# Mutations in a minibinder to a phage gp6-like connector protein

The target is the phage gp6-like head-tail connector protein from Candidatus Saccharibacteria.

Target sequence: MNREEKIIKAIHDGRDIADKILKVNTMMALQSLITEIETYSDFVNQEFGDLDEFSEDPLDKYSELTFYCYMALEEKTDHLEYYAEHPEEISQGVSNFLNYLDSRKWL

Starting binder sequence: SNFMTRAQKEKAARVLLIRDYDPEVLKQVLALDDDRLHSFLYSYAMHVMREGEEPSEEQVREIIERVRAQ

Folding the sequences together gives this model.
């Protein structure tokens, strides 16, 4: 898989996870997503490497994908009852993750 | 909830802080115990969510003080 294909996959899989977080309303469903998020995190870390303090590679920001993804899961989990009762509202954590995905020029 | 391992939390802190903040800020954040490091990262994310921008160094130092007081 070349660099462009890895970037496209990272963005696609991130959006897929965000969509799944939006749609689940039980703790059991959220727990099942943990494995998918761990797989996504492993992919991002493996393909885009560890960030180090001396890197000038613009791809270092791909590590933030996993941070915002986990924060989306945690925010949804912490307010699960609220979001289950208000299905019209996009969770704040997921909205932040989607905004991060959408606001950057990845290619 | 606390889904990230300590290593993942430390990596997140490095990613967020190493380029834009005084190196002492990152050192203080990495010195936090696991629960406080988690609280720091969550507060950081909530700031970005509410304000639409990354916190200033002064604001990050305020988050550090707040989580230490917990």

None of these binders has been made or assayed, so all structures and binding effects are computed predictions.

1. Binder mutations Lys11Tyr and Ala45Val give a large predicted loss against the starting design, which remains the baseline. Lys11 originally hydrogen-bonds to target Asn45 and forms a salt bridge with target Asp50, while Ala45 rests against target Phe67 and Met71. The variant cannot be placed reliably on the target, so lost charge and crowding by valine are only possible explanations.

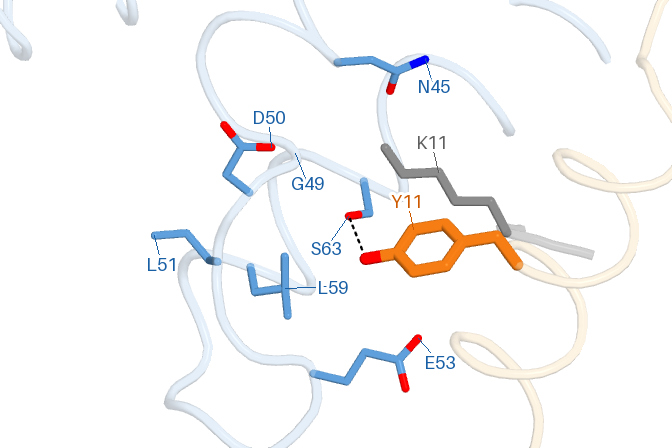
Lys11Tyr near target Asn45 and Asp50, with the old side chain gray, the new one orange and target residues blue. In every panel, a dashed line is a polar contact in that particular model; the text goes by what most predictions agree on, which may be fewer bonds.

2. With Ala12Ser and Ile18Lys, both in helix 1, the binder is superior by the score. Ser12 keeps alanine's contact with target Phe67. Position 18 trades packing on target Glu53 for a salt bridge to target Asp60, plausibly a better match for this acidic patch, although neither mutation is tested alone. Binder Leu16 and Val48 also reach target Tyr68 and Tyr100, respectively, while binder Ser1 loses its hydrogen bonds to target Asp78. This variant becomes the baseline.

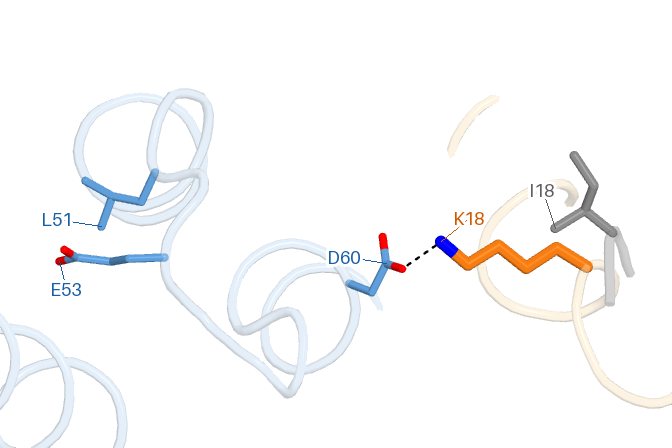
Ile18Lys with target Leu51, Glu53 and Asp60.

3. The predicted effect of Leu16Met and Leu41Met is strongly negative. Both methionines still touch target Phe67, but position 16 loses target Tyr68, and binder Lys11 no longer bonds to target Asn45. Flexible methionine may fit this aromatic surface less snugly than leucine.

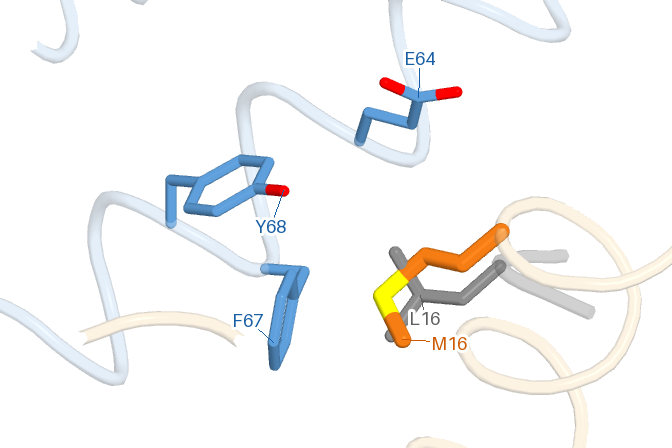
Leu16Met with target Glu64, Phe67 and Tyr68.

4. Val15Arg with Leu16Ile makes the binder much less likely to bind, by the model. Val15 lies against target Asp60 and Glu64, whereas the arginine packs on target Ser63 and pairs with neither acid. Ile16 keeps target Glu64 and Phe67 but loses Tyr68, suggesting that side-chain shape matters here as well as hydrophobicity.

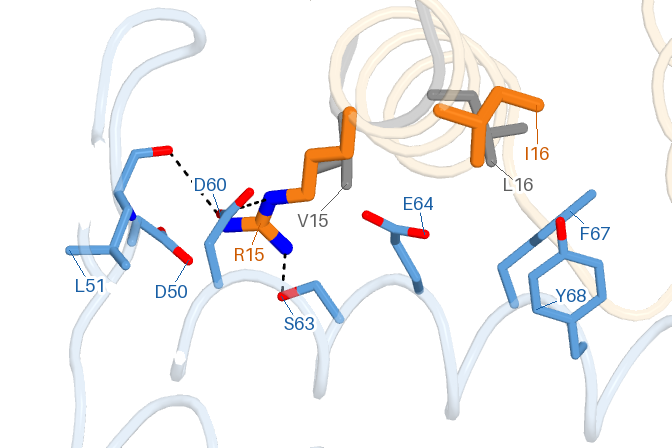
Val15Arg and Leu16Ile with target Asp60, Ser63, Glu64, Phe67 and Tyr68.

5. Ser1Gly and Tyr42Arg bring a predicted loss. In helix 3, Tyr42 covers target Met71, Glu74 and Glu75 and hydrogen-bonds to Asp78. Arginine keeps that packing and forms salt bridges with these acids. Position 1 exchanges contact with target Glu74 for a backbone hydrogen bond to Asp78. The contacts do not explain the loss, though exposed salt bridges often barely repay the cost of displacing water.

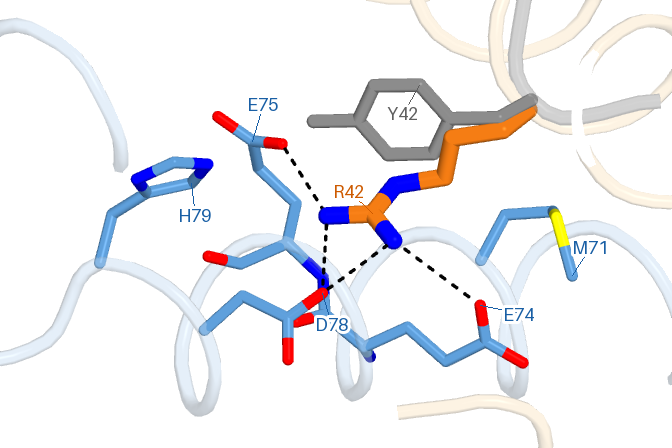
Tyr42Arg with target Met71, Glu74, Glu75 and Asp78.

6. The variant carrying Met46His and Glu54Trp is inferior by the score. Met46 packs against target Glu75, which histidine only grazes. Glu54, in a binder loop, sits near the like charge of target Glu64, but also hydrogen-bonds to target Tyr100 and pairs with Arg104. Tryptophan keeps only the packing on Tyr100, so the lost polar contacts may outweigh the relief from repulsion.

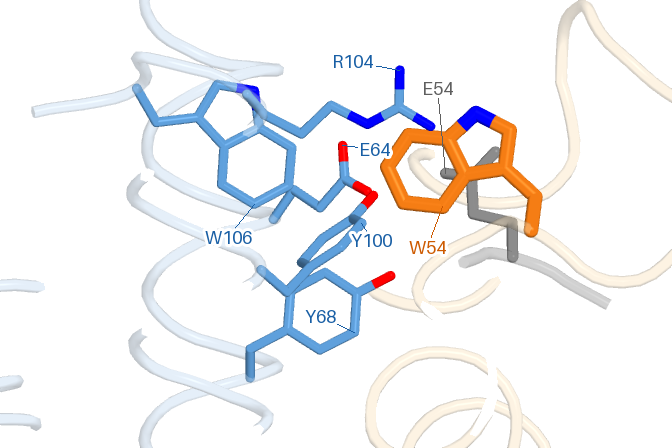
Glu54Trp with target Glu64, Tyr100 and Arg104.

7. For Val15Arg with Tyr44Phe, the predicted effect is negative. In place of valine's packing on target Asp60 and Glu64, arginine now forms a salt bridge with Asp60 and a hydrogen bond to Ser63. Position 44 only brushes target Tyr68 with either ring. Both Arg15 variants fall behind, hinting that a compact residue suits this site even when arginine finds partners.

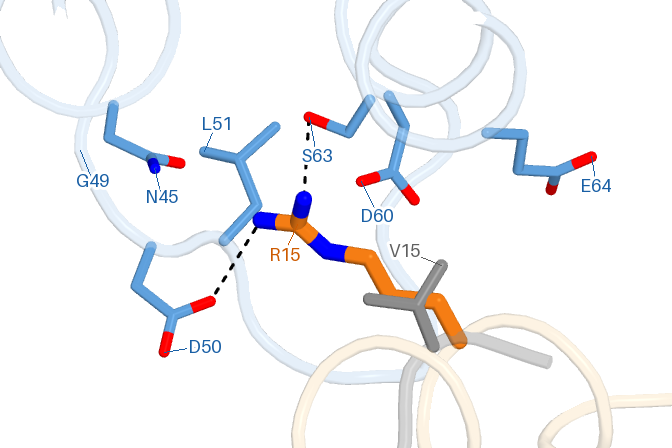
Val15Arg with target Asp60, Ser63 and Glu64.

8. Ser1Arg and Tyr42Leu leave the binder less likely to bind, by the model. Position 1 shifts from target Glu74 to Thr77. Leu42 keeps target Met71 but gives up tyrosine's packing on Glu74 and Glu75 and its hydrogen bond to Asp78. Together with Arg42, this suggests a preference for a broad ring with a polar tip, although both variants also alter Ser1.

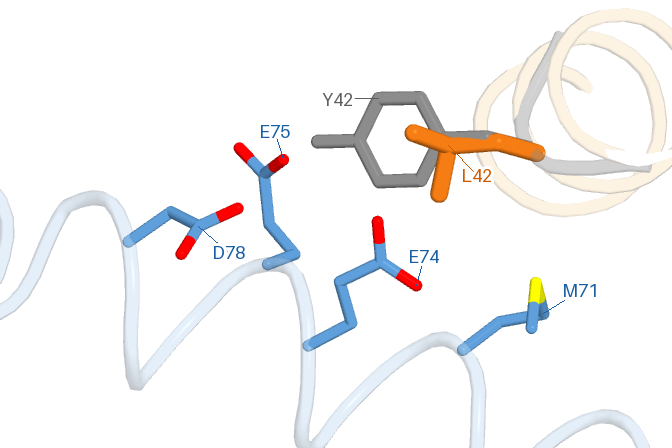
Tyr42Leu with target Met71, Glu74, Glu75 and Asp78.

9. A large predicted loss follows Ser12Met and Glu54Val. Met12 extends beyond serine's contact with target Phe67 to Ser63 and Glu64. Val54 still touches target Tyr100, but cannot hydrogen-bond to it or pair with Arg104. Binder Phe3, Met4 and Lys11 also lose contacts, so the bulkier residue 12 may be displacing the N-terminal region.

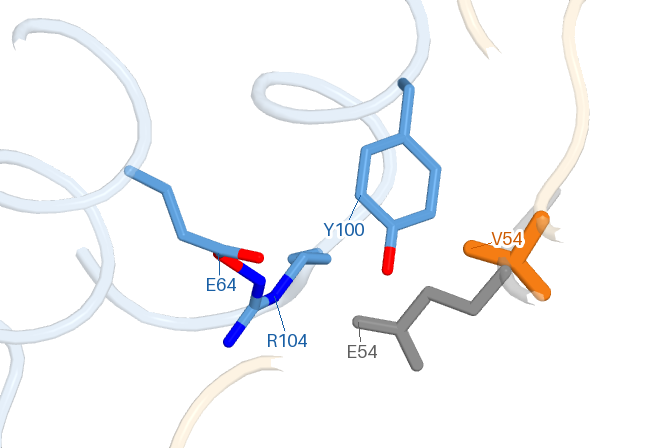
Glu54Val with target Glu64, Tyr100 and Arg104.

10. Val15Ile combined with Leu41Phe is inferior by the score. Although larger, isoleucine only skims target Asp60 and Glu64, where valine packs. Phe41 meets target Phe67 as leucine does, but neighboring binder Tyr42 loses target Met71. The added bulk may hold the surfaces apart.

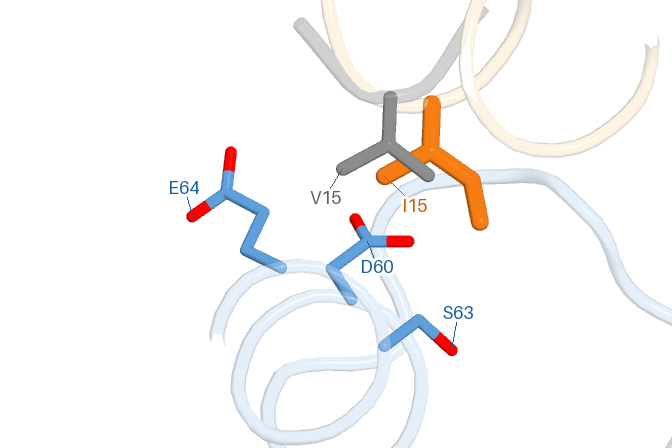
Val15Ile with target Asp60, Ser63 and Glu64.

11. With Leu16Tyr and Lys18Gln, the model finds binding far less likely. Tyr16 retains target Glu64 and Phe67 but, like methionine and isoleucine, misses Tyr68. Neutral Gln18 drops the salt bridge to target Asp60 and makes only slight contact with Glu53. Either change could be responsible, and a new salt bridge from binder Lys11 to target Asp50 does not compensate.

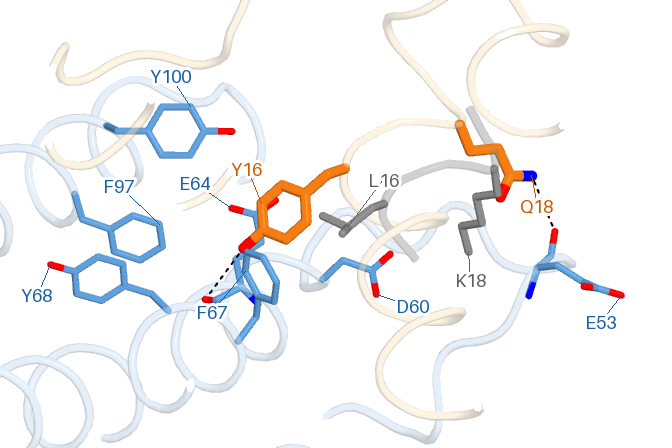
Leu16Tyr and Lys18Gln with target Glu53, Asp60, Glu64, Phe67 and Tyr68.

12. Tyr44Glu and Gly52Tyr have a strongly negative predicted effect. Tyr44 and Gly52 lightly touch target Tyr68 and Tyr100, respectively, and neither replacement holds a stable contact. Such marginal contacts hardly explain the result. An extra acid facing an acidic target, or the loss of glycine's backbone freedom in the loop, might contribute.

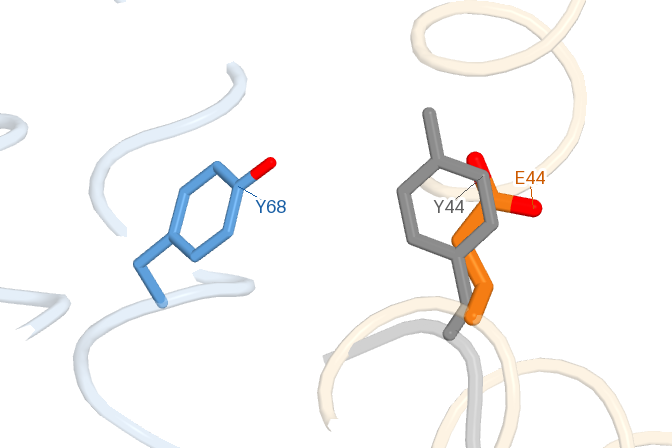
Tyr44Glu with target Tyr68.

13. Ala45Val paired with Gly52His is far inferior by the score. Valine touches target Phe67, Tyr68 and Met71, just as alanine does, while His52 loses glycine's faint contact with target Tyr100. Binder Val15, Leu16 and Met46 lose packing on target Asp60, Tyr68 and Glu75, respectively. Valine may be wedging the interface open, or the loop may need its glycine.

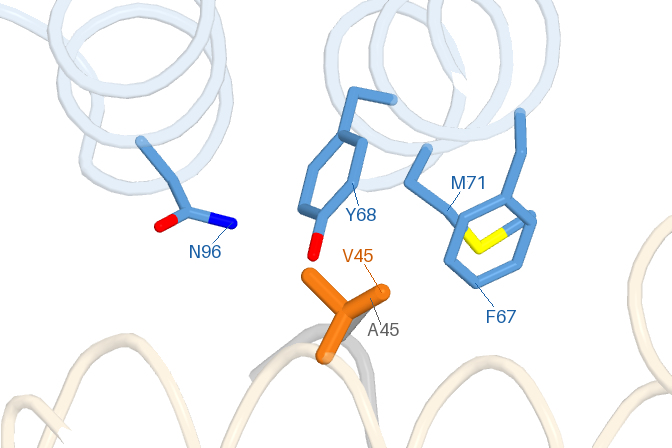
Ala45Val with target Phe67, Tyr68 and Met71.

14. Gln8Phe and Leu16Glu produce a large predicted loss. In the baseline, Gln8 grazes target Tyr70, and Leu16 nestles against target Glu64, Phe67 and Tyr68. No dependable binding arrangement emerges for the variant. A carboxylate beside Glu64 and the aromatic rings is a plausible cause, but Phe8 may share the blame.

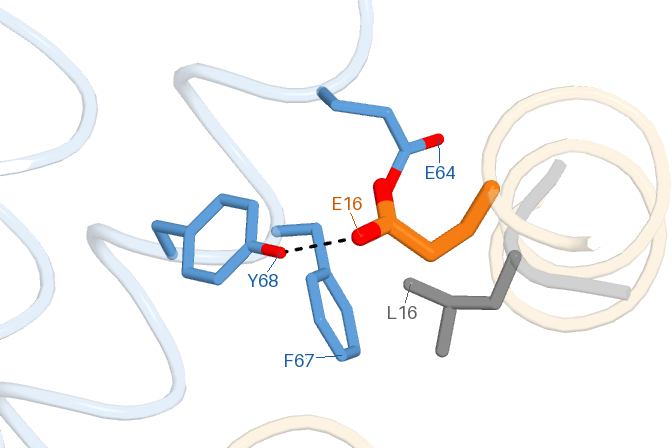
Leu16Glu with target Glu64, Phe67 and Tyr68.

15. The predicted effect of Gln8Glu and Glu53Asp is negative. Binder positions 8 and 53 lose their light contacts with target Tyr70 and Tyr100, respectively, and gain no lasting replacements. These small changes explain little, though Glu8 adds negative charge near an already acidic surface.

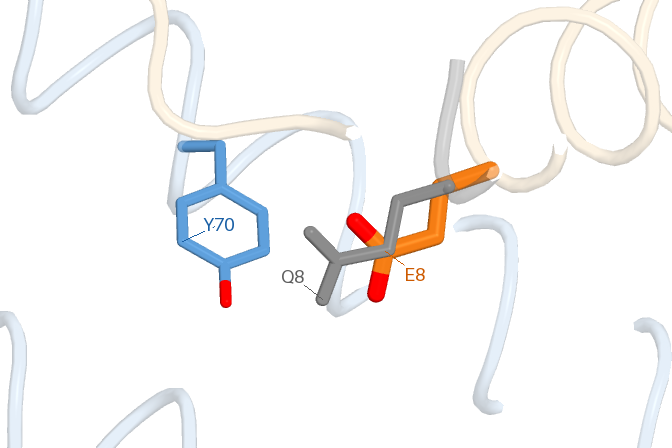
Gln8Glu with target Tyr70.

16. Asn2Asp and Lys18Tyr give a predicted gain. Position 2 has no persistent target contact before or after. Tyr18 replaces lysine's salt bridge to target Asp60 with a hydrogen bond, and lays its ring against both Asp60 and Glu53. Combining packing with a polar bond probably helps, although Asp2 could act indirectly. Binder Gln8 gains a hydrogen bond to target Tyr70, and binder Lys11 switches from target Asn45 to the backbone of Gly49. This variant becomes the baseline.

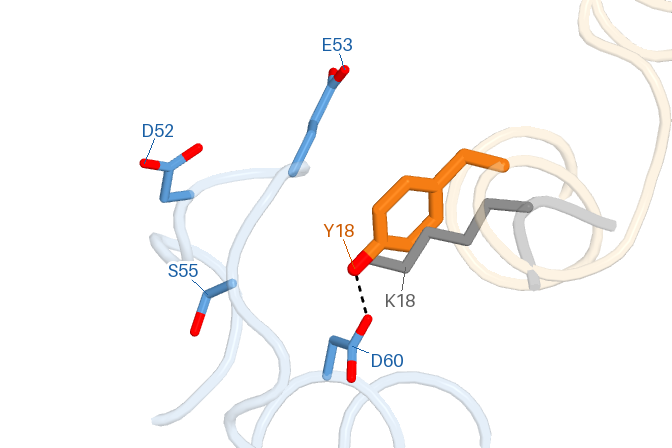
Lys18Tyr with target Glu53 and Asp60.

17. Phe3Tyr with Ala45Val is much less likely to bind, by the model. Phe3 occupies a largely hydrophobic site formed by target Ile34, Tyr70, Leu73, Glu74 and Thr77, and Ala45 lies against target Phe67 and Met71. The variant's position on the target is uncertain. A buried hydroxyl could be costly, but every Val45 variant fares very poorly, so Tyr3 cannot be singled out.

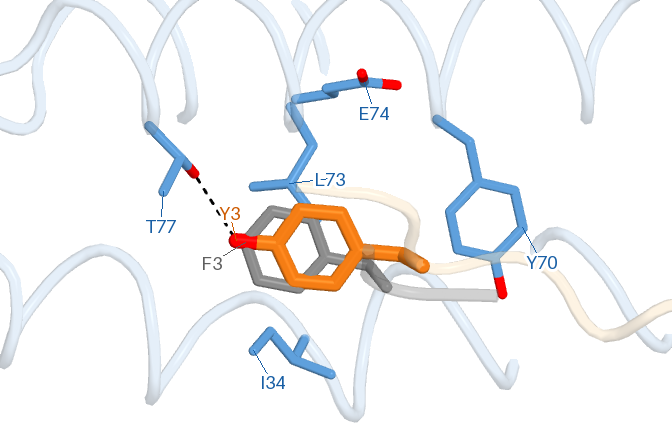
Phe3Tyr with target Ile34, Tyr70, Leu73, Glu74 and Thr77.

The best design is variant 16, which carries Asn2Asp, Ala12Ser and Ile18Tyr relative to the start. It is far superior to the starting design by the score, and its interface is predicted with confidence.

Final binder sequence: SDFMTRAQKEKSARVLLYRDYDPEVLKQVLALDDDRLHSFLYSYAMHVMREGEEPSEEQVREIIERVRAQ

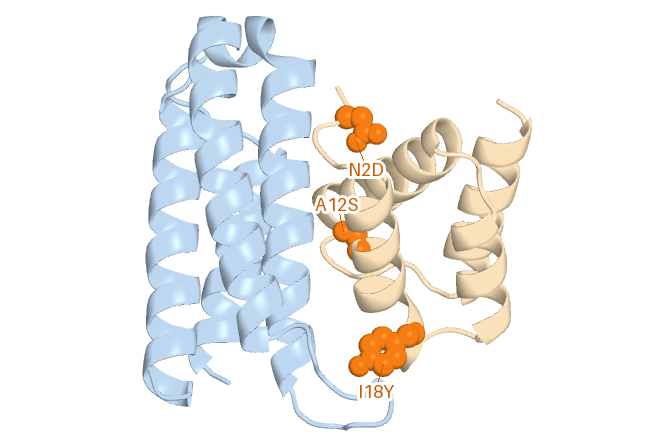
The final complex, with the target pale blue, the binder pale orange and side chains that differ from the start as orange spheres.

Because the mutations come in pairs, single-position preferences are inferences. Around target Phe67, Tyr68 and Met71, the predictions favor a close-fitting core: leucine at binder positions 16 and 41, small residues at 12 and 45, and valine at 15 beside target Glu64. Binder Phe3 fills the site by target Ile34 and Leu73, while binder Val48 and Met49 extend the packing toward target Tyr100 and Asn96.

At the acidic edges, the predictions favor rings that both pack and hydrogen-bond: binder Tyr18 at target Glu53 and Asp60, and binder His38 and Tyr42 at target Glu74 and Asp78. They also favor keeping binder Lys11 near target Gly49, Glu54 bonded to target Tyr100, and glycine at loop position 52. They disfavor extra bulk in the core, acids at binder positions 8, 16 and 44, and arginine at 15 or 42, even where it forms salt bridges.